# Reading a nanobody interface, one mutation at a time

Target: ribonuclease P protein component from Acanthopleuribacteraceae (possibly one domain of it), MRDKRFLKRNHLRKSSEFQKVFQRGRKVVTYTLIFRVLPNDLPESRIGLTVSRKVGKATKRNLIKRRVREAFRERKALFPQGFDIVISPRRGILERSFQDYQKSFDILLRKLQRSGAPS
Binder: the starting nanobody, with residues counted sequentially along the chain, EVQLVESGGGLVQAGGSLRLFCAASGFTFSSYNMAWLRQAPGKRREWVALINRGGYALYADSVKDRFTISRDNAKNTVSLQMNSLKPEDTAIYFCARHVSGDYTLWGQGTQVTVSS

Backbone model:
């Protein structure tokens, strides 16, 4: 059973790592979130969040970050290893429910399926 | 010698299926992510599918649910099963080695032609 904790090693930390994912990653657009996905050379996946100041005040940006982290945490045991993922909110994010965040992650997980698994 | 060699291309009718193979040699195949790309006449090369070292796959939207990438580390091969083929899938298909967003080795390509 995978640990549900959101550990520091699951975070993208360096600006260069974020830029590589922005420049070279595959974009997965969902209704609520945009994911950029780049295979890494590590035994684990890492996530990074970008929430522009244009989205709103600090309290609202922190709410978005908390919801993203919680939706990821709930799915950590199912999450494939070996990807760097940058997550950005879409327009209208402040009007979305937590269920909308969850649905976006479920779409991402379907796209990161195991080799040879039919949909 | 470090190389990738594609095979399995050919002529197939729309709605048909084809399986491509890519044989890798000269490097530790299991340590690398692998990808298929394609180039249609008059178009830029585009990404089709990727399989990471752990066996997880990601697909272009245009081929999702029709194509399946897989790897066999014991045989040093990556394959692409292509079902429900369309004339728009006509292209030269390339196998490539992928490291953190870079394609570090390319095969010569194999032609796939889908007739209506």
């Amino acid at each position: 059973m995978r640990d549900k904790r959101f550990l520091k090693r699951n975070h993208l930390r360096k600006s260069s790592e974020f830029q590589k994912v922005f420049q070279r990653g595959r974009k997965v657009v969902t209704y609520t979130l945009i994911f950029r996905v780049l295979p890494n050379d590590l035994p684990e996946s890492r996530i990074g969040l970008t929430v522009s100041r244009k989205v709103g005040k600090a309290t609202k940006r922190n709410l978005i970050k908390r919801r993203v982290r919680e939706a990821f945490r709930e799915r950590k045991a199912l999450f494939p290893q070996g990807f760097d993922i940058v997550i950005s909110p879409r327009r209208g994010i402040l009007e979305r429910s937590f269920q909308d965040y969850q649905k976006s992650f479920d779409i991402l997980l379907r796209k990161l399926q195991r080799s040879g698994a039919p949909s | 010698e470090v190389q990738l060699v594609e095979s399995g291309g050919g002529l197939v009718q729309a709605g048909g299926s084809l399986r491509l193979f890519c044989a890798a040699s000269g490097f530790t195949f299991s340590s690398y992510n692998m990808a298929w790309l394609r180039q249609a006449p008059g178009k830029r090369r585009e990404w089709v599918a990727l399989i990471n070292r752990g066996g997880y796959a990601l697909y272009a939207d245009s081929v999702k649910d029709r194509f399946t990438i897989s790897r066999d580390n014991a045989k040093n091969t990556v394959s692409l099963q292509m079902n429900s083929l369309k004339p728009e899938d006509t292209a030269i298909y390339f196998c490539a080695r992928h490291v953190s967003g870079d394609y570090t080795l390319w095969g010569q390509g194999t032609q796939v032609t889908v007739s209506s």
The structures and the outcomes here are all computed, not measured in a laboratory, so whether any of these designs really binds is unknown.

1. The first mutant carries two mutations: leucine in place of Ile51, in the binder's CDR2 loop, and serine in place of Gly101, in its CDR3 loop. In the starting design, which is the first incumbent, Ile51 only grazes the target's Ser115, and Gly101 lies lightly against the target's Arg24 and Leu38. What do two small changes at such lightly used positions do?
Prediction: together they are expected to hurt badly, and the incumbent stays. The model no longer places the mutant reliably on the target, so no new contacts can be read. Nor can the harm be assigned to one mutation, and the slight original contacts do not explain its size.

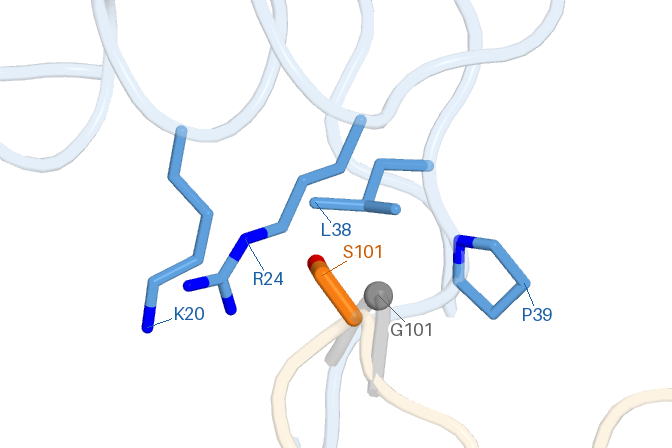
Serine in place of the binder's Gly101, laid onto the earlier design's pose, with the old residue gray, the new side chain orange and the target's Lys20, Arg24, Leu38 and Pro39 blue. Here and below, any dashes link polar atoms that lie close in one sampled model; some don't hold up in repeat predictions, and the text doesn't count them.

2. Next comes serine in place of Tyr56, in the binder's CDR2. The tyrosine packs against the target's Pro80, Phe83 and Arg114. Can a small polar side chain stand in for a large aromatic one here?
Prediction: this mutation is expected to hurt, so Tyr56 remains in the incumbent. The modelled placement becomes too uncertain to list contacts for Ser56. A likely reason is size: serine is too small to cover the surface that tyrosine covers.

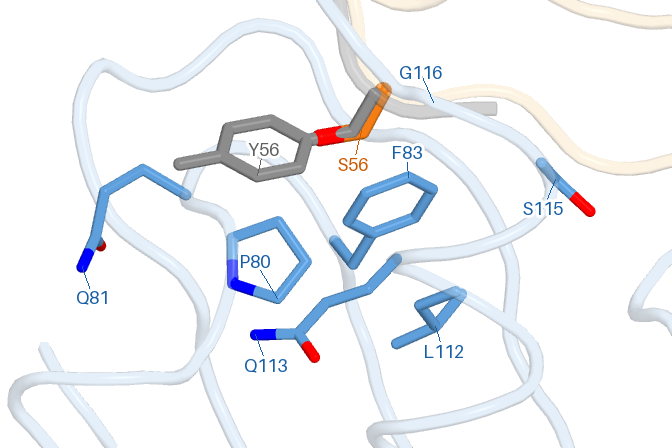
Serine in place of the binder's Tyr56, with the target's Pro80, Gln81, Phe83, Leu112, Gln113, Ser115 and Gly116.

3. This mutant has phenylalanine in place of His98, in CDR3. The histidine packs on the target's Pro39. Both side chains are aromatic rings, but phenylalanine is the more hydrophobic. Does that matter beside a proline?
Prediction: the mutation is expected to help, and Phe98 joins the incumbent. It packs on Pro39 just as the histidine did, while elsewhere the binder's Lys64 now sits near the target's Lys111, a pairing of like charges. The gain probably reflects the better match between a nonpolar ring and a nonpolar neighbour.

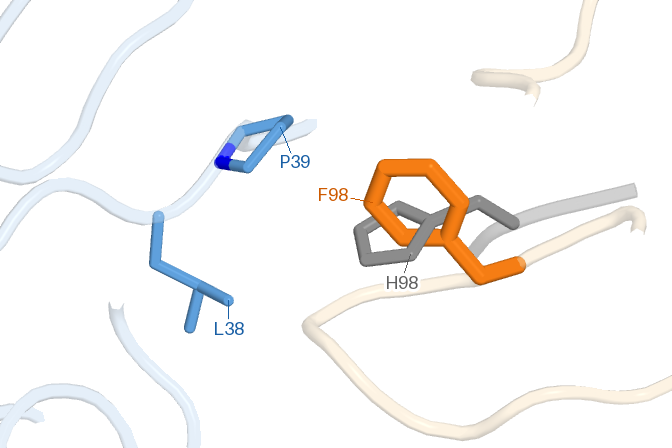
Phenylalanine in place of the binder's His98, with the target's Leu38 and Pro39.

4. Valine now takes the place of Ser100, also in CDR3. In the incumbent, Ser100 packs on the target's Lys20. What happens when a small polar residue gives way to a slightly larger, greasy one?
Prediction: it is expected to hurt badly, and Ser100 is kept. No dependable arrangement of the mutant on the target emerges. Valine cannot offer the hydroxyl group that serine has, which may matter in this polar neighbourhood, but the one contact listed does not account for so large a loss.

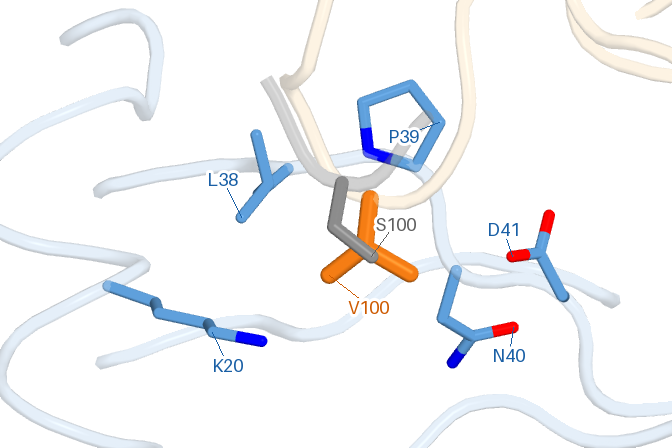
Valine in place of the binder's Ser100, with the target's Lys20, Leu38, Pro39, Asn40 and Asp41.

5. Position 101 returns, this time with tyrosine in place of Gly101. The glycine still does little more than brush the target's Arg24 and Leu38. Is there room for a large aromatic side chain, and anything for it to hold?
Prediction: the mutation is expected to help, and Tyr101 is carried forward. It packs on the target's Glu17, Lys20, Val21 and Leu38, forms hydrogen bonds with Arg46 and Asp84, and makes another to Arg24 through its own backbone. Phe98 now reaches Leu38, and Tyr59 (by its backbone) and Asp61 both engage Arg26, while Asp102 gives up its salt bridge with Arg24. Tyrosine probably suits this mixed surface because it is both large and able to hydrogen bond.

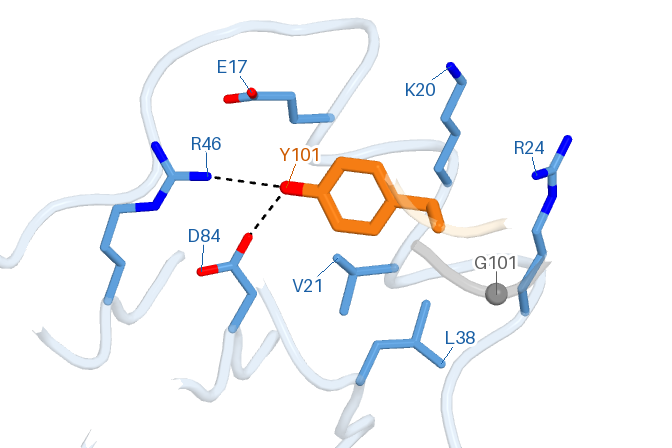
Tyrosine in place of the binder's Gly101, with the target's Glu17, Lys20, Val21, Arg24, Leu38, Arg46 and Asp84.

6. Back in CDR2, threonine replaces Ile51. The isoleucine has only a glancing contact with the target's Ser115. Would a side chain with a hydroxyl group make more of that serine?
Prediction: the mutation is expected to make little difference, and the incumbent keeps Ile51. Thr51 does gain a hydrogen bond with Ser115, and nearby Gly55 and Tyr56 show hydrogen bonds to Ser115 and Arg114. Perhaps the new polar contact merely offsets the loss of a greasy side chain.

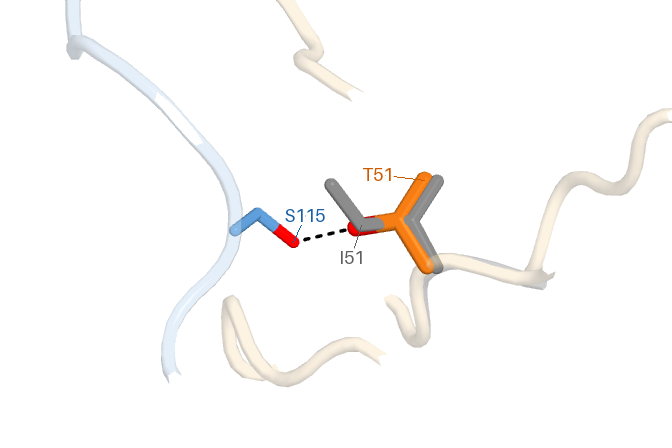
Threonine in place of the binder's Ile51, with the target's Ser115.

7. This mutant trims CDR3, with alanine in place of Phe98. The phenylalanine packs on the target's Leu38 and Pro39. How much rests on that ring, now that Tyr101 is beside it?
Prediction: losing it is expected to hurt badly, so Phe98 stays. Ala98 has no lasting contact with the target. Asn33 also leaves Pro39 and Tyr101 loses its hydrogen bond with Arg46, although Arg53 packs on Asp41 and Asp102 regains its salt bridge with Arg24. The inference is that alanine is too small to fill this nonpolar spot.

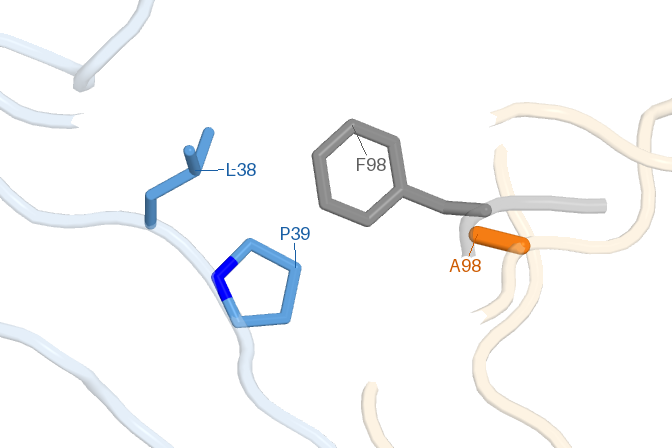
Alanine in place of the binder's Phe98, with the target's Leu38 and Pro39.

8. Two CDR2 mutations arrive together: leucine in place of Asn52 and valine in place of Tyr56. Asn52 hydrogen bonds to the backbone of the target's Gln81 and packs on Phe83. Tyr56 packs on Pro80, Phe83, Leu112, Gln113 and Arg114. Can greasy, non-aromatic side chains do both jobs?
Prediction: the pair is expected to hurt badly, and the incumbent is unchanged. The mutant's position on the target cannot be trusted, so its contacts are unknown. Leucine cannot make the side-chain hydrogen bond and valine is much smaller than tyrosine; either loss could contribute, and this pair does not separate them.

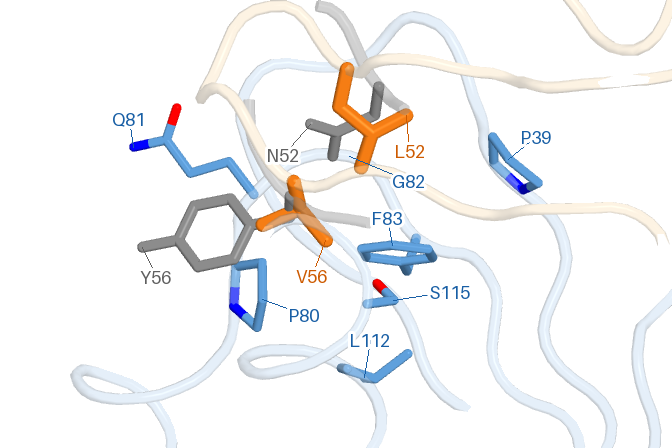
Leucine in place of the binder's Asn52 and valine in place of Tyr56, with the target's Pro39, Pro80, Gln81, Gly82, Phe83, Leu112 and Ser115.

9. A close relative follows, again with leucine in place of Asn52 but now with isoleucine in place of Tyr56. The original residues have the same contacts as before: Asn52 with Gln81 and Phe83, Tyr56 with the stretch from Pro80 to Phe83 and from Leu112 to Arg114. Does a somewhat bulkier side chain at 56 change the picture?
Prediction: this mutant, too, is expected to hurt badly, and Asn52 and Tyr56 remain. Once more the model settles on no reliable placement. Isoleucine's extra bulk is evidently not enough to rescue the pair, perhaps because it still lacks an aromatic ring, though Leu52 may be responsible for some or all of the harm.

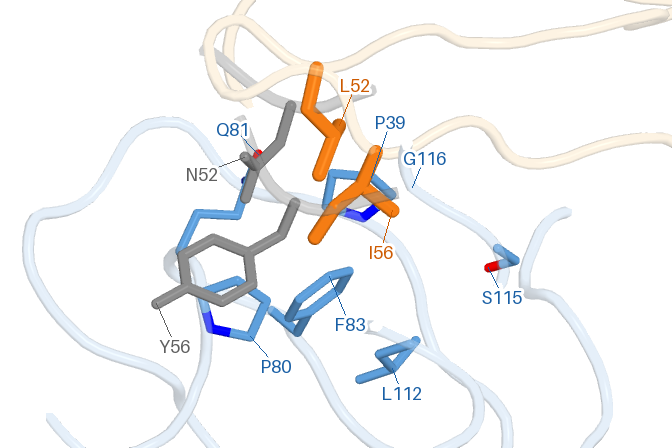
Leucine in place of the binder's Asn52 and isoleucine in place of Tyr56, with the target's Pro39, Pro80, Gln81, Phe83, Leu112, Ser115 and Gly116.

10. In CDR3, phenylalanine is put in place of Val99. The valine barely reaches the target's Asp41. What does a larger, aromatic side chain do next to an acidic residue?
Prediction: it is expected to help, and Phe99 enters the incumbent. It packs on Asp41, and Tyr103 gains a hydrogen bond with Arg26, while Tyr59 and Asp61 let go of that same arginine. Greater size probably lets Phe99 cover more of the target, despite the charge beside it.

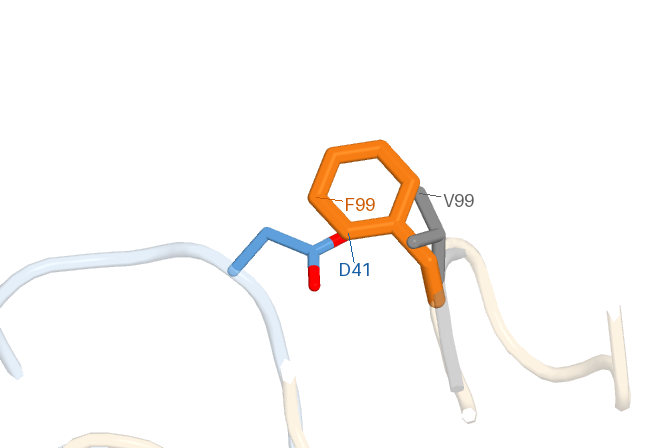
Phenylalanine in place of the binder's Val99, with the target's Asp41.

11. Two CDR3 positions now shrink at once: serine in place of Phe98 and glycine in place of Tyr101. Phe98 packs on the target's Leu38 and Pro39. Tyr101 packs on Glu17, Lys20 and Val21, and hydrogen bonds to Arg46, Asp84 and, by its backbone, Arg24. Can the rest of the loop compensate?
Prediction: the double mutant is expected to hurt, and both aromatics stay. Ser98 holds nothing steadily, and Gly101 only skims Lys20, Arg24, Leu38 and Pro39. Ser100 gains a backbone hydrogen bond to Lys20, and Asp102 a salt bridge with Arg24. These gains seem not to repay the loss of two large side chains, whose shares cannot be separated here.

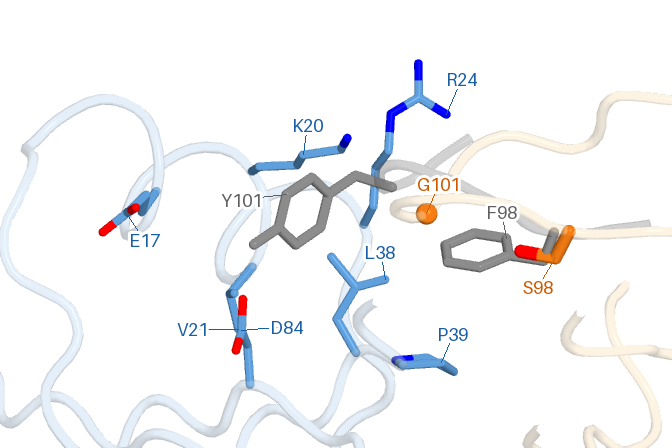
Serine in place of the binder's Phe98 and glycine in place of Tyr101, with the target's Glu17, Lys20, Val21, Arg24, Leu38, Pro39 and Asp84.

12. CDR2 takes another pair: alanine in place of Gly54 and tryptophan in place of Tyr56. Gly54 makes a backbone hydrogen bond to the target's Arg114. Tyr56 packs on Pro80, Phe83, Gln113 and Arg114, and also hydrogen bonds to Arg114. Is a still larger ring worth the loss of tyrosine's hydroxyl?
Prediction: together the mutations are expected to help, and both are carried forward. Ala54 keeps its backbone hydrogen bond and adds packing on Gln81. Trp56 packs on Pro80, Gln81, Phe83, Leu112, Gln113 and Arg114, and Tyr59 now packs on Gln113. Broader packing is the likely reason, but the credit cannot be divided between the two.

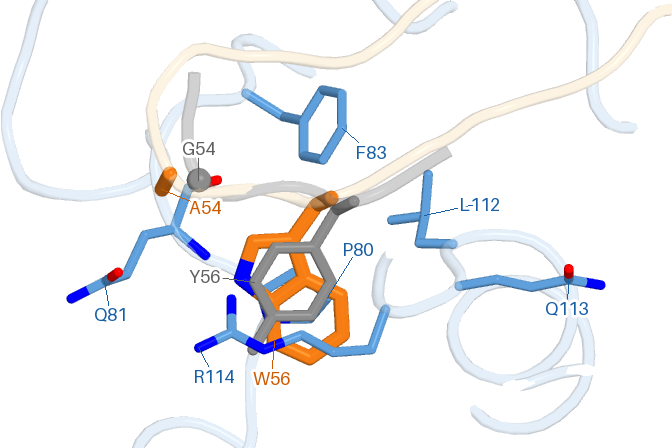
Alanine in place of the binder's Gly54 and tryptophan in place of Tyr56, with the target's Pro80, Gln81, Phe83, Leu112, Gln113 and Arg114.

13. The next mutant has glycine in place of Tyr59, at the end of CDR2, and histidine in place of Phe99, in CDR3. Tyr59 packs on the target's Gln113, and Phe99 on Asp41. What does it cost to remove one ring and make the other more polar?
Prediction: the pair is expected to change little, and the incumbent stands. Gly59 loses touch with the target, while His99 still packs on Asp41 and adds a hydrogen bond with it. One loss may be balanced by one gain, or neither change may matter much.

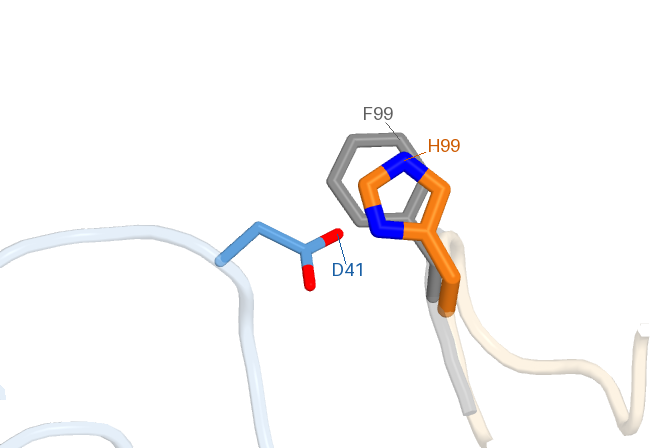
Histidine in place of the binder's Phe99, with the target's Asp41.

14. Alanine in place of Tyr59 tests that position alone. The tyrosine's one listed contact is its packing on the target's Gln113. Is that contact needed?
Prediction: removing it is expected to leave the design about where it was, and Tyr59 is retained. Ala59 makes no stable contact with the target. A single contact with a polar side chain probably contributes little here.

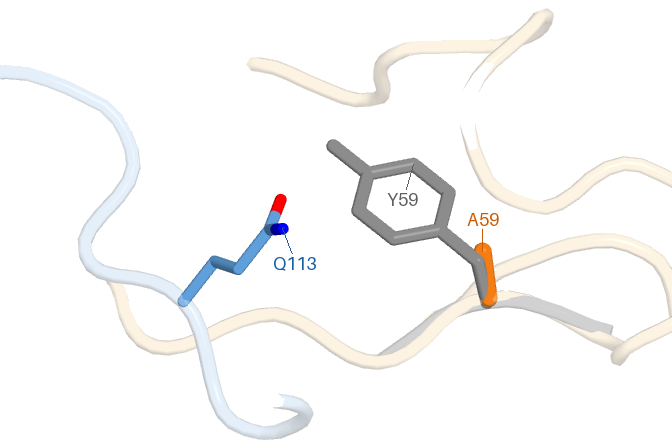
Alanine in place of the binder's Tyr59, with the target's Gln113.

15. Near the end of CDR3, glutamine replaces Tyr103. The tyrosine hydrogen bonds to the target's Arg26. Glutamine is also polar and can also hydrogen bond, so is it a fair substitute?
Prediction: it is expected to hurt badly, and Tyr103 stays. Gln103 keeps no firm hold on the target. The missing aromatic ring may matter, but one lost hydrogen bond does not fully explain so large a drop.

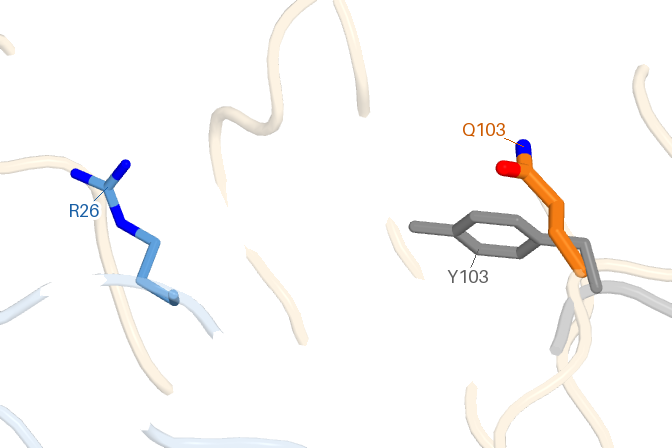
Glutamine in place of the binder's Tyr103, with the target's Arg26.

16. Here tyrosine takes the place of Phe98 in CDR3, a change that amounts to adding one hydroxyl group. Phe98 packs on the target's Leu38 and Pro39. Does the extra polar group find a use?
Prediction: the mutation is expected to hurt badly, and Phe98 is kept. Tyr98 does hydrogen bond to the backbone of Pro39 and still packs on that residue, but it loses Leu38. Asn33 loses a hydrogen bond with Asp41, Tyr103 loses its own with Arg26, and Tyr101 no longer packs on Asp84. A polar group probably sits poorly in this nonpolar spot.

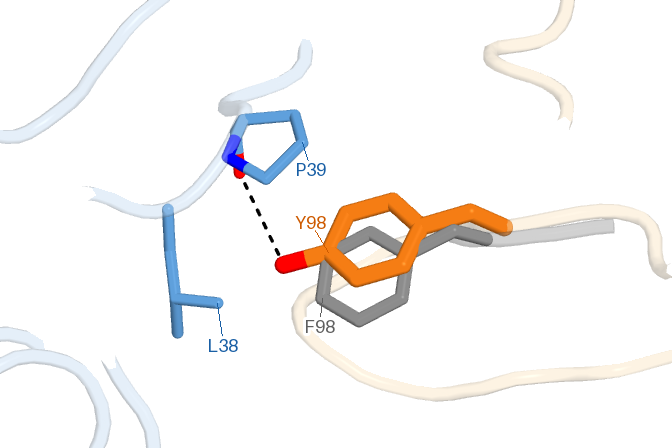
Tyrosine in place of the binder's Phe98, with the target's Leu38 and Pro39.

The best design overall is therefore the incumbent with Ala54, Trp56, Phe98, Phe99 and Tyr101, predicted to be far better than the starting nanobody: EVQLVESGGGLVQAGGSLRLFCAASGFTFSSYNMAWLRQAPGKRREWVALINRAGWALYADSVKDRFTISRDNAKNTVSLQMNSLKPEDTAIYFCARFFSYDYTLWGQGTQVTVSS

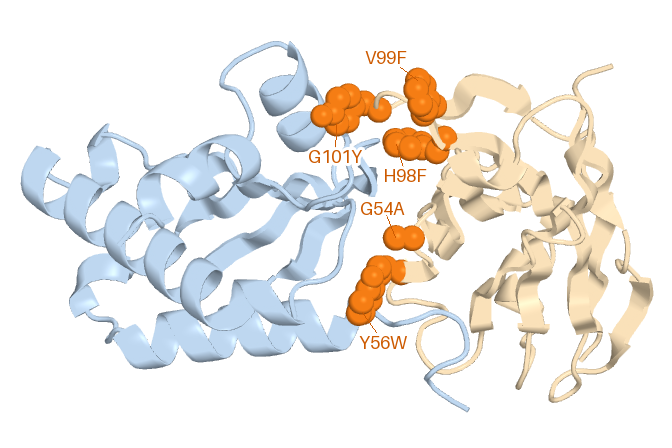
The whole complex, with the target pale blue, the binder pale orange and the side chains that differ from the starting design shown as orange spheres.

**What this target wants from a binder**

The predictions favor a binder that presses aromatic side chains onto two patches. At the first, the target's Leu38 and Pro39, position 98 needs phenylalanine: histidine is predicted to be weaker, and alanine and tyrosine much weaker. Beside it, position 101 favors tyrosine, which combines packing with hydrogen bonds to Arg46 and Asp84. At 99, phenylalanine is favored over valine, and histidine looks tolerable, though it was tried only alongside a change at 59.

The second patch runs from Pro80 to Phe83 and from Leu112 to Arg114. Position 56 wants a large aromatic. Serine is predicted to be worse, and valine and isoleucine fail in company with Leu52. Tryptophan appears in the best design, but it arrived with Ala54, so its own share is unknown. Keeping Asn52, with its hydrogen bonds to the target's backbone, is prudent rather than proven.

Ser100 and Tyr103 are best left alone, even though their contacts do not fully explain why. Position 59 is forgiving, and 51 accepts threonine. Asp61, which forms a salt bridge with the target's Lys111 in the best design, was never varied, but its charge suits that lysine. Above all, the predictions advise against shrinking the aromatics at 56 and 98, or adding polarity at 98.